Substitutions in a nanobody designed against the toxin RelE

The target was the addiction module toxin RelE from the Parcubacteria group.

Target sequence: MSIKNFEIRFFDEALDFIYQLSEADKAKILAHIKTMETDFDTVYTKLLKSPIRELVVKKYRLLFFIKKNTIYFVRGFIKKSQKTPIQEIHKAEDIYKMMQ

Starting nanobody, numbered sequentially along its chain: QVQLQESGGGLVAAGGSLRLSCAASGNTFSIRSMGWYRQAPGKERELVASISSYGDTMYADSVKGRFTISRDNAKNTVYLAMASLKPEDTAVYYCAASKRLTIGFYSGVLARFDYWGQGTQVTVSS

Here is the predicted structure of the unmutated complex.
């Protein structure tokens, strides 16, 4: 078991997405994100296209990337198909590039 | 209510430098991010740089490596250090502030800022 200490930060779009959900779903997502701070490897995430990753909770998807020791959540959406929409990946990539 | 006051604009030769300042006053506890936008005649207002309450900075591709945004928390003031200025940088520069923890410049950046300054002219002569 490895312990990683990540700091969590949110872009407004991701935060708005989470906070419009039901209290139960919001609580579940935030609990997974809290676990990512210290036990990142135990939370189900996927690498979509470096450096863009996806947190998977129920039908919800949250796109994030990692810079140094900080996880940045940038997009949130409801997955309607097996593929993550390319437009969402591109939006996340644009944010990543601007953060330099 | 928040008021933003820009200063530091002016006329400068190409290759020169300027430092813009934006002082926030009033109910500043509500400010979570600040940034600089610019608008050249006949063009849409565009993001130049922003800084969040976390201290994260973002830059438009056109200014990376030449401009630096910074913040003095004690003075509620944000600075834009502009170097290697080009005639294409000629514009009115606007300070903006948001009550949101926003670093997001995608999808309607102007709609995310709650407060705007009056603007300061920067003119870069060739």
């Amino acid at each position: 078991m490895s312990i990683k200490n990540f700091e969590i930060r949110f872009f407004d779009e991701a935060l708005d997405f989470i906070y419009q959900l039901s209290e139960a779903d919001k609580a579940k997502i935030l609990a997974h994100i809290k676990t990512m701070e210290t036990d990142f490897d135990t939370v189900y995430t996927k690498l979509l296209k470096s450096p863009i990753r996806e947190l998977v909770v129920k039908k919800y998807r949250l796109l994030f990337f990692i810079k140094k020791n900080t996880i940045y959540f940038v997009r949130g959406f409801i997955k309607k198909s097996q593929k993550t929409p390319i437009q969402e990946i591109h939006k996340a990539e644009d944010i990543y590039k601007m953060m330099q | 209510q928040v008021q933003l006051q820009e200063s530091g604009g002016g006329l400068v030769a190409a290759g020169g430098s300027l430092r813009l300042s934006c002082a926030a006053s009033g109910n500043t506890f509500s400010i979570r991010s600040m940034g600089w936008y610019r608008q050249a005649p006949g063009k849409e207002r565009e993001l130049v740089a922003s800084i969040s309450s976390y201290g994260d900075t973002m830059y438009a591709d056109s200014v990376k490596g030449r401009f630096t945004i910074s913040r003095d928390n004690a003075k509620n003031t944000v600075y834009l250090a502009m170097a290697s200025l080009k005639p294409e940088d000629t514009a009115v520069y606007y300070c903006a502030a948001s009550k949101r923890l926003t670093i997001g410049f995608y999808s309607g950046v102007l709609a995310r800022f709650d407060y705007w300054g009056q603007g300061t002219q920067v003119t870069v002569s060739s």

Nothing was tested experimentally; all structures and effects on binding were computed predictions.

The first variant combined M58V in CDR2 with Y106H in CDR3. Binder Met58 lay against target Phe11, Ile95, Met98 and Met99, and binder Tyr106 against target Lys91 and Asp94. Computed binding went down. The variant could not be placed reliably on the target, and either smaller side chain may have cost packing.

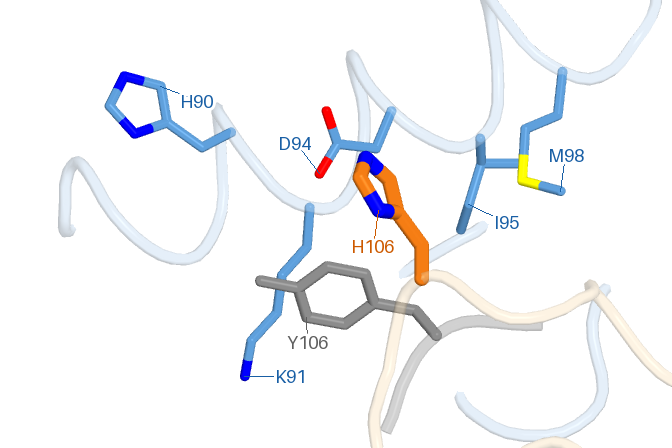
Y106H overlaid on the parent pose, with the old side chain gray, the new one orange and target residues, including Lys91 and Asp94, blue. In every panel, a dashed line is a polar contact in that particular model; the text counts only contacts that most of the models share.

Y54F in CDR2 was paired with T102V in CDR3. Binder Tyr54 rested on target Arg9, and binder Thr102 hydrogen-bonded to target Asp12. The pair scored below the parent sequence and gave no dependable binding geometry. Both substitutions removed a hydroxyl, and their effects could not be separated here.

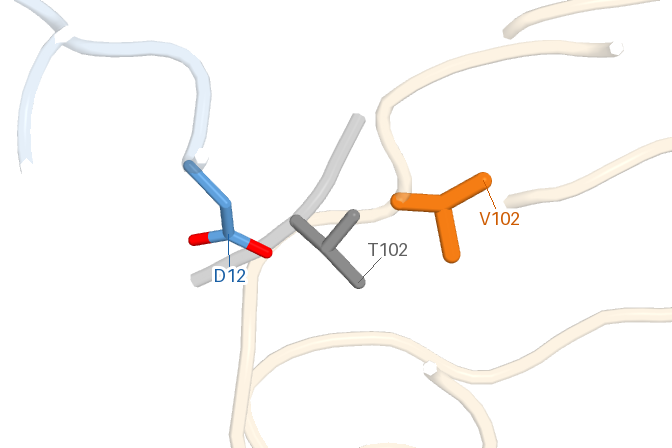
T102V overlaid on the parent pose beside target Asp12.

D56G removed a CDR2 side chain that formed a salt bridge with target Arg9, hydrogen-bonded to target Tyr72 and touched target Met99. The result was a predicted loss. No clear binding mode emerged, suggesting that the carboxylate helped anchor the loop.

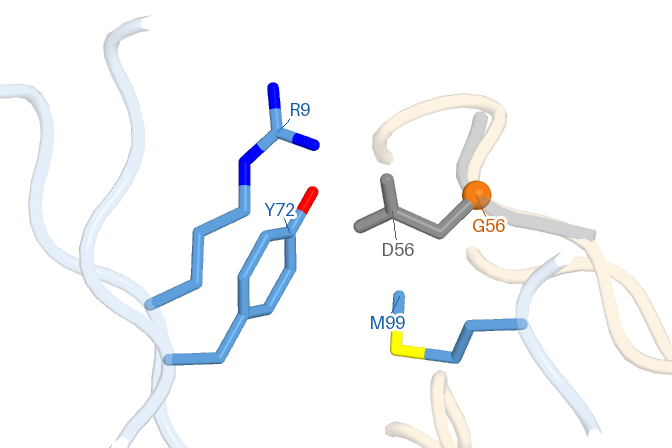
D56G overlaid on the parent pose near target Arg9, Tyr72 and Met99.

T102R put a long, positive side chain in place of the threonine bonded to target Asp12. It was predicted to be harmless but no improvement, and was not kept. Binder Arg102 only grazed that aspartate, whose salt bridge with binder Arg112 gave way to one with binder Arg32, perhaps offsetting the lost bonds.

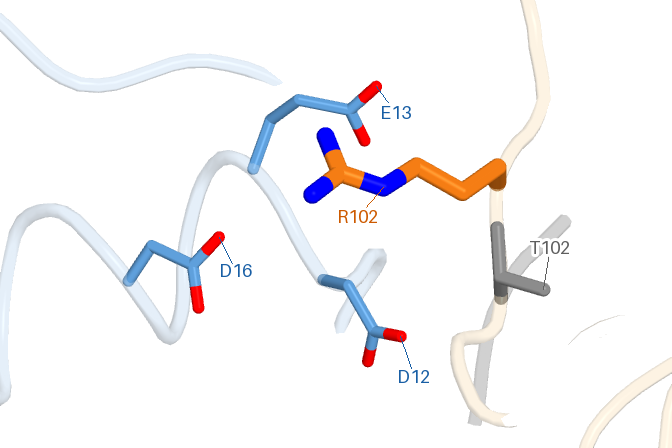
T102R with target Asp12, Glu13 and Asp16.

D56M exchanged the aspartate facing target Arg9 and Tyr72 for a flexible hydrophobic residue. The modelled interaction got weaker, and the binder's placement was uncertain. Together with D56G, this suggested that the site needed charge and hydrogen bonding more than bulk.

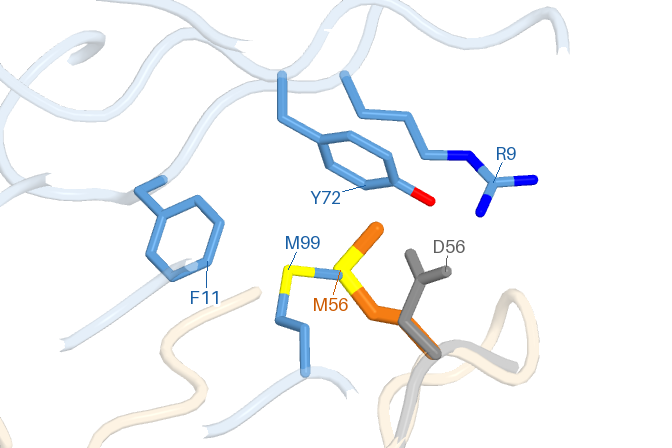
D56M overlaid on the parent pose near target Arg9, Phe11, Tyr72 and Met99.

Y54E replaced the ring lying on target Arg9 with an acidic side chain. This variant scored below the parent sequence and had no well-defined pose. An opposite charge apparently could not stand in for aromatic packing against the arginine.

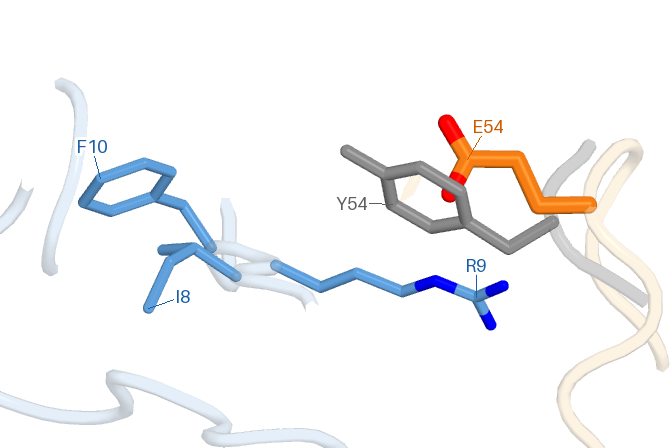
Y54E with target Ile8, Arg9 and Phe10.

Y59R altered a CDR2 tyrosine that leaned on target Gln100 and shared a backbone hydrogen bond with target Met98. It was predicted to be harmful, and the new contacts were unresolved. Arginine could in principle make the same backbone bond, so the side chain probably mattered.

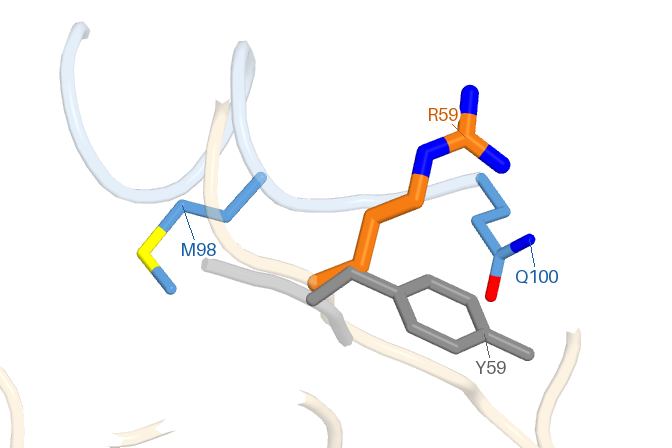
Y59R with target Met98 and Gln100.

Y54G deleted the side chain that covered target Arg9. Computed binding went down, with no trustworthy arrangement of the complex. Glycine offered no packing surface and may also have loosened CDR2.

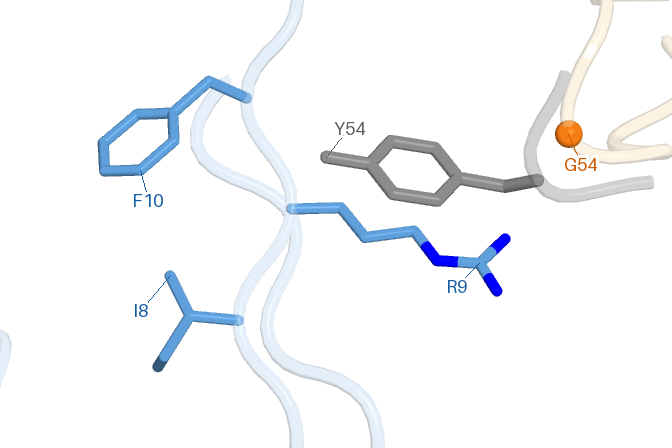
Y54G with target Ile8, Arg9 and Phe10.

Y54W enlarged the aromatic group next to target Arg9. A predicted loss followed, and the binder's position was again uncertain. Aromatic character alone seemed insufficient, possibly because the indole fitted poorly.

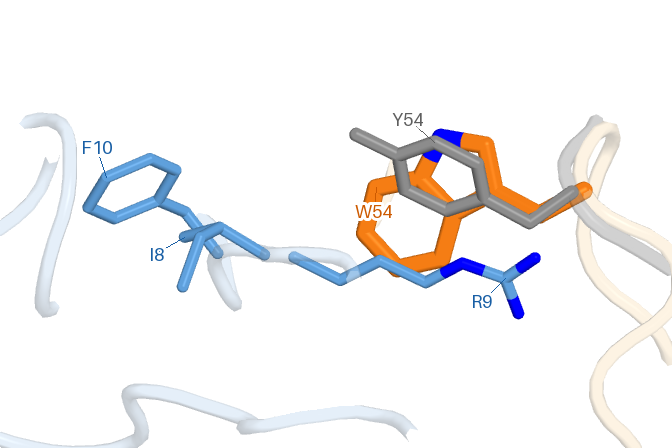
Y54W with target Ile8, Arg9 and Phe10.

D56Y and M58F introduced rings where the aspartate paired with target Arg9 and the methionine sat among target Phe11, Ile95, Met98 and Met99. The modelled interaction got weaker. No reliable structure was available, but the missing charge, crowding or both were plausible causes.

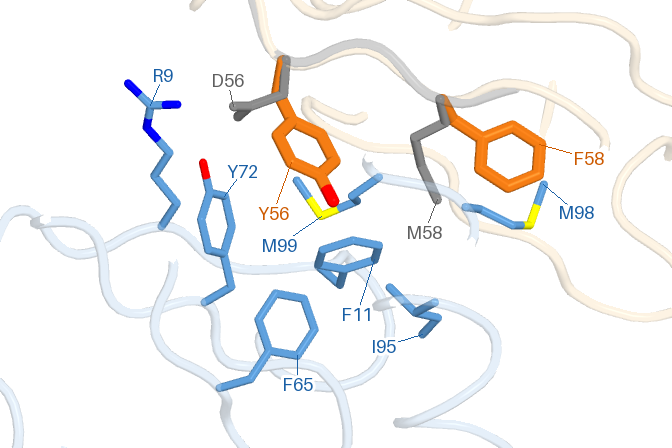
D56Y and M58F overlaid on the parent pose among target residues including Arg9, Phe11, Tyr72 and Met98.

Y54G with M58L removed the ring on target Arg9 and put a branched side chain into the methionine's hydrophobic site. The variant scored below the parent sequence and lacked a clear pose. Y54G alone had already given a predicted loss, so the effect of leucine remained unknown.

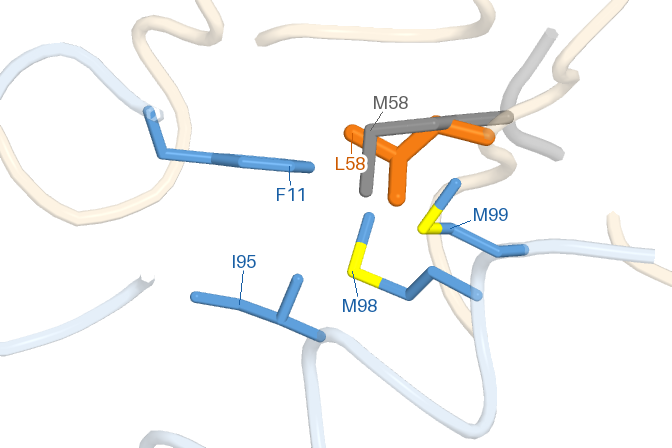
M58L with target Phe11, Ile95, Met98 and Met99.

Y59T put a short, branched residue in place of the tyrosine beside target Met98 and Gln100. Computed binding went down, and no contacts could be assigned with confidence. As with Y59R, the ring may have been needed for packing or for positioning the backbone.

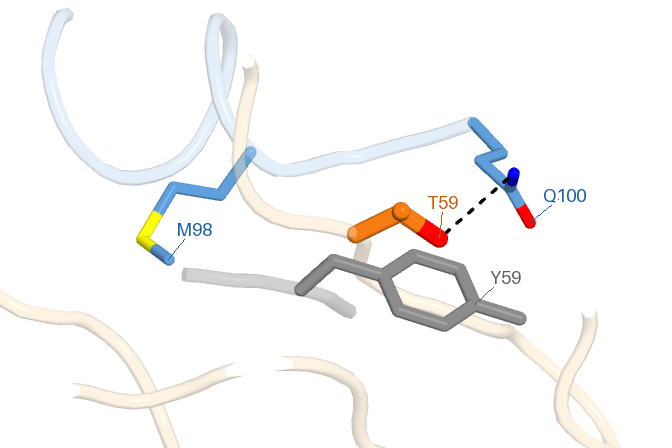
Y59T with target Met98 and Gln100.

L101R, still made on the starting sequence, changed a CDR3 leucine that only brushed target Phe10 and Asp12. It produced a large predicted gain and became the parent sequence. Binder Arg101 made no persistent target contact, and binder Arg112 lost its salt bridges to target Asp12 and Glu13, so the contacts did not explain the gain. Added positive charge near this acidic patch, or an altered loop shape, may have contributed.

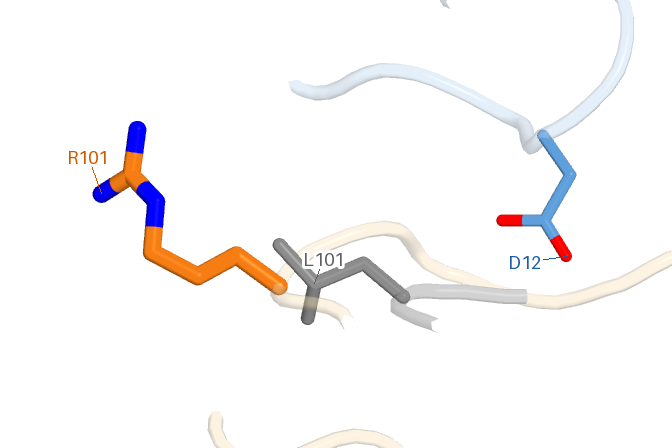
L101R with target Asp12.

Y106V replaced a tyrosine that, in the new parent, lay along target Lys91, Asp94 and Ile95 and hydrogen-bonded to that aspartate. The substitution was predicted to be harmful. Binder Val106 retained only a backbone hydrogen bond to target Glu13, probably being too short to reach the tyrosine's other partners.

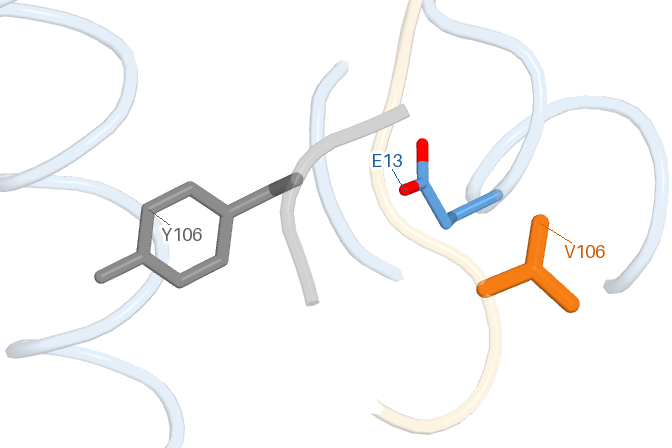
Y106V near target Glu13, with the parent overlaid on the new pose.

T102V was then made alone, at a threonine that now touched target Phe10, Phe11, Asp12 and Leu15 and hydrogen-bonded to the aspartate. Computed binding went down sharply. Binder Val102 touched only target Phe11, although binder Arg112 regained its salt bridge to target Glu13. Valine matches threonine in size, and arginine had been tolerated in the earlier parent, so loss of polarity was the likely cause.

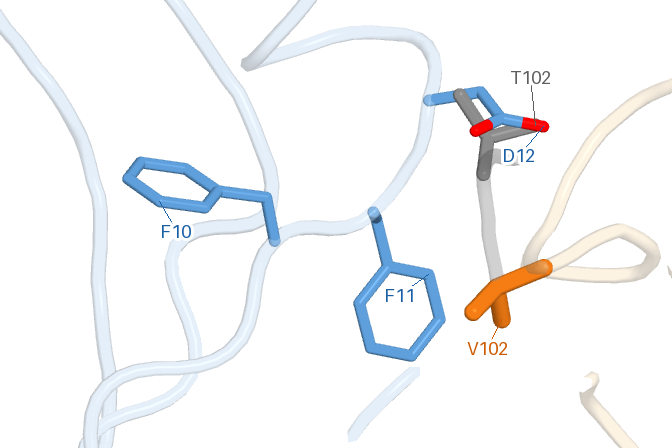
T102V near target Phe10, Phe11 and Asp12, with the parent overlaid on the new pose.

Y54E was repeated in the L101R background, where the tyrosine still rested on target Arg9. It scored far below the parent sequence, even though binder Glu54 stayed against the arginine and formed a salt bridge with it. A flat ring evidently suited this site better, perhaps because the ion pair did not repay the cost of shedding water.

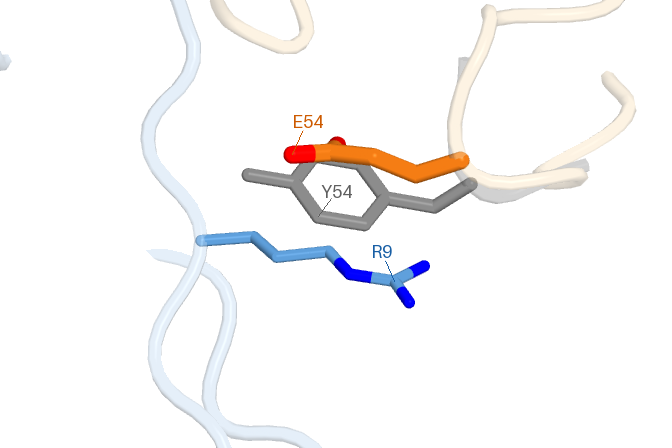
Y54E with target Arg9.

V109I and L110Y enlarged CDR3 residues that had no lasting target contact. Computed binding was essentially unchanged, and the pair was not kept. The binder nevertheless shifted: its Ile109 met target Arg9, Phe11 and Tyr72 and bonded to the backbone of target Phe10, while its Tyr110 skimmed target Asp12. Binder Arg101 took over from Arg100 in pairing with target Asp12 and Asp16, and the backbone of binder Thr102 bonded to target Tyr19. Gains and losses may have cancelled.

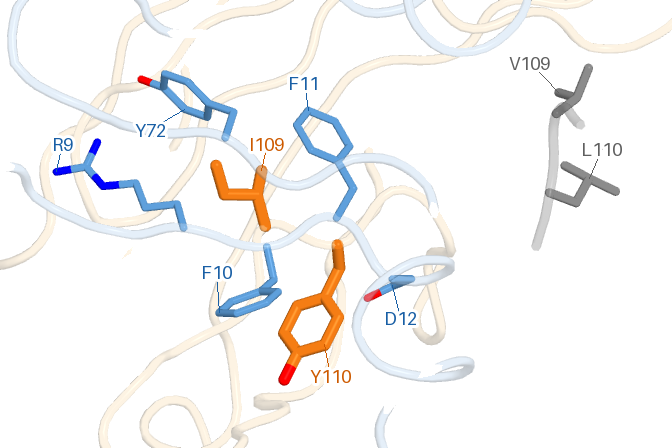
V109I and L110Y near target Arg9, Phe10, Phe11, Asp12 and Tyr72, with the parent overlaid on the new pose.

Y54F and A111G removed the hydroxyl from the ring on target Arg9 and the methyl from a CDR3 alanine without stable target contact. The modelled interaction got stronger, and both were kept. Binder Phe54 stayed on the arginine, and binder Gly111 lightly touched target Asp12. The pose shifted, with binder Arg100 leaving target Asp12 and Asp16, binder Arg32 and Arg101 pairing with them instead, and the backbone of binder Thr102 bonding to target Tyr19. Glycine may have let CDR3 settle differently, but neither substitution was tested alone.

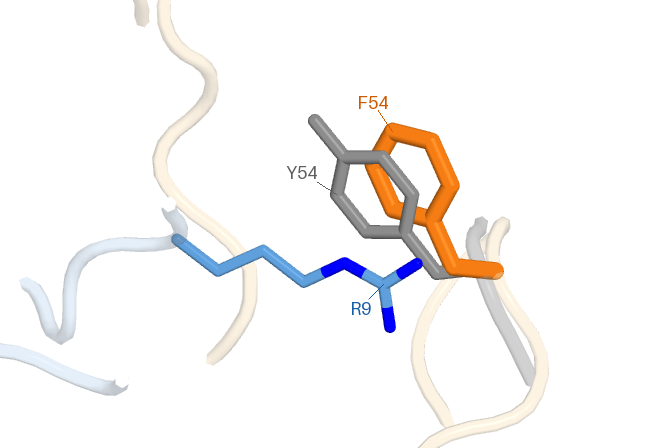
Y54F with target Arg9.

The best design overall carried Y54F, L101R and A111G and scored far above the starting sequence, with moderate confidence in its predicted interface.

Final sequence: QVQLQESGGGLVAAGGSLRLSCAASGNTFSIRSMGWYRQAPGKERELVASISSFGDTMYADSVKGRFTISRDNAKNTVYLAMASLKPEDTAVYYCAASKRRTIGFYSGVLGRFDYWGQGTQVTVSS

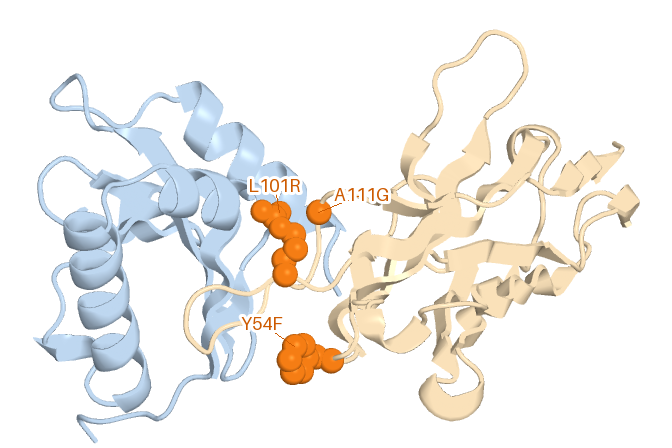
The final complex, with the target pale blue, the binder pale orange and side chains that differ from the start as orange spheres.

In CDR2, the predictions favored a six-membered aromatic ring at position 54 against target Arg9, aspartate at 56 for target Arg9 and Tyr72, and tyrosine at 59 beside target Met98 and Gln100. Binder Met58 occupied the hydrophobic patch of target Phe11, Ile95, Met98 and Met99, although its replacements were only tested alongside other substitutions. Framework Leu47 and Lys64 added packing on target Met98.

In CDR3, the predictions favored arginine at 101 and a polar residue at 102. In the final model, binder Arg101 and Arg112, with Arg32 of CDR1, engaged the acidic patch of target Asp12 and Asp16. Binder Ile103 and Tyr106 supplied bulky side chains to the surface around target Phe10 and Leu30, the tyrosine now hydrogen-bonding to target Glu37, while binder positions 107, 109 and 110 paired with the target backbone at Phe10 and Asp12. The predictions argued against glycine, glutamate or tryptophan at binder position 54, removing the acid at 56 or the ring at 59, and valine at 102 or 106.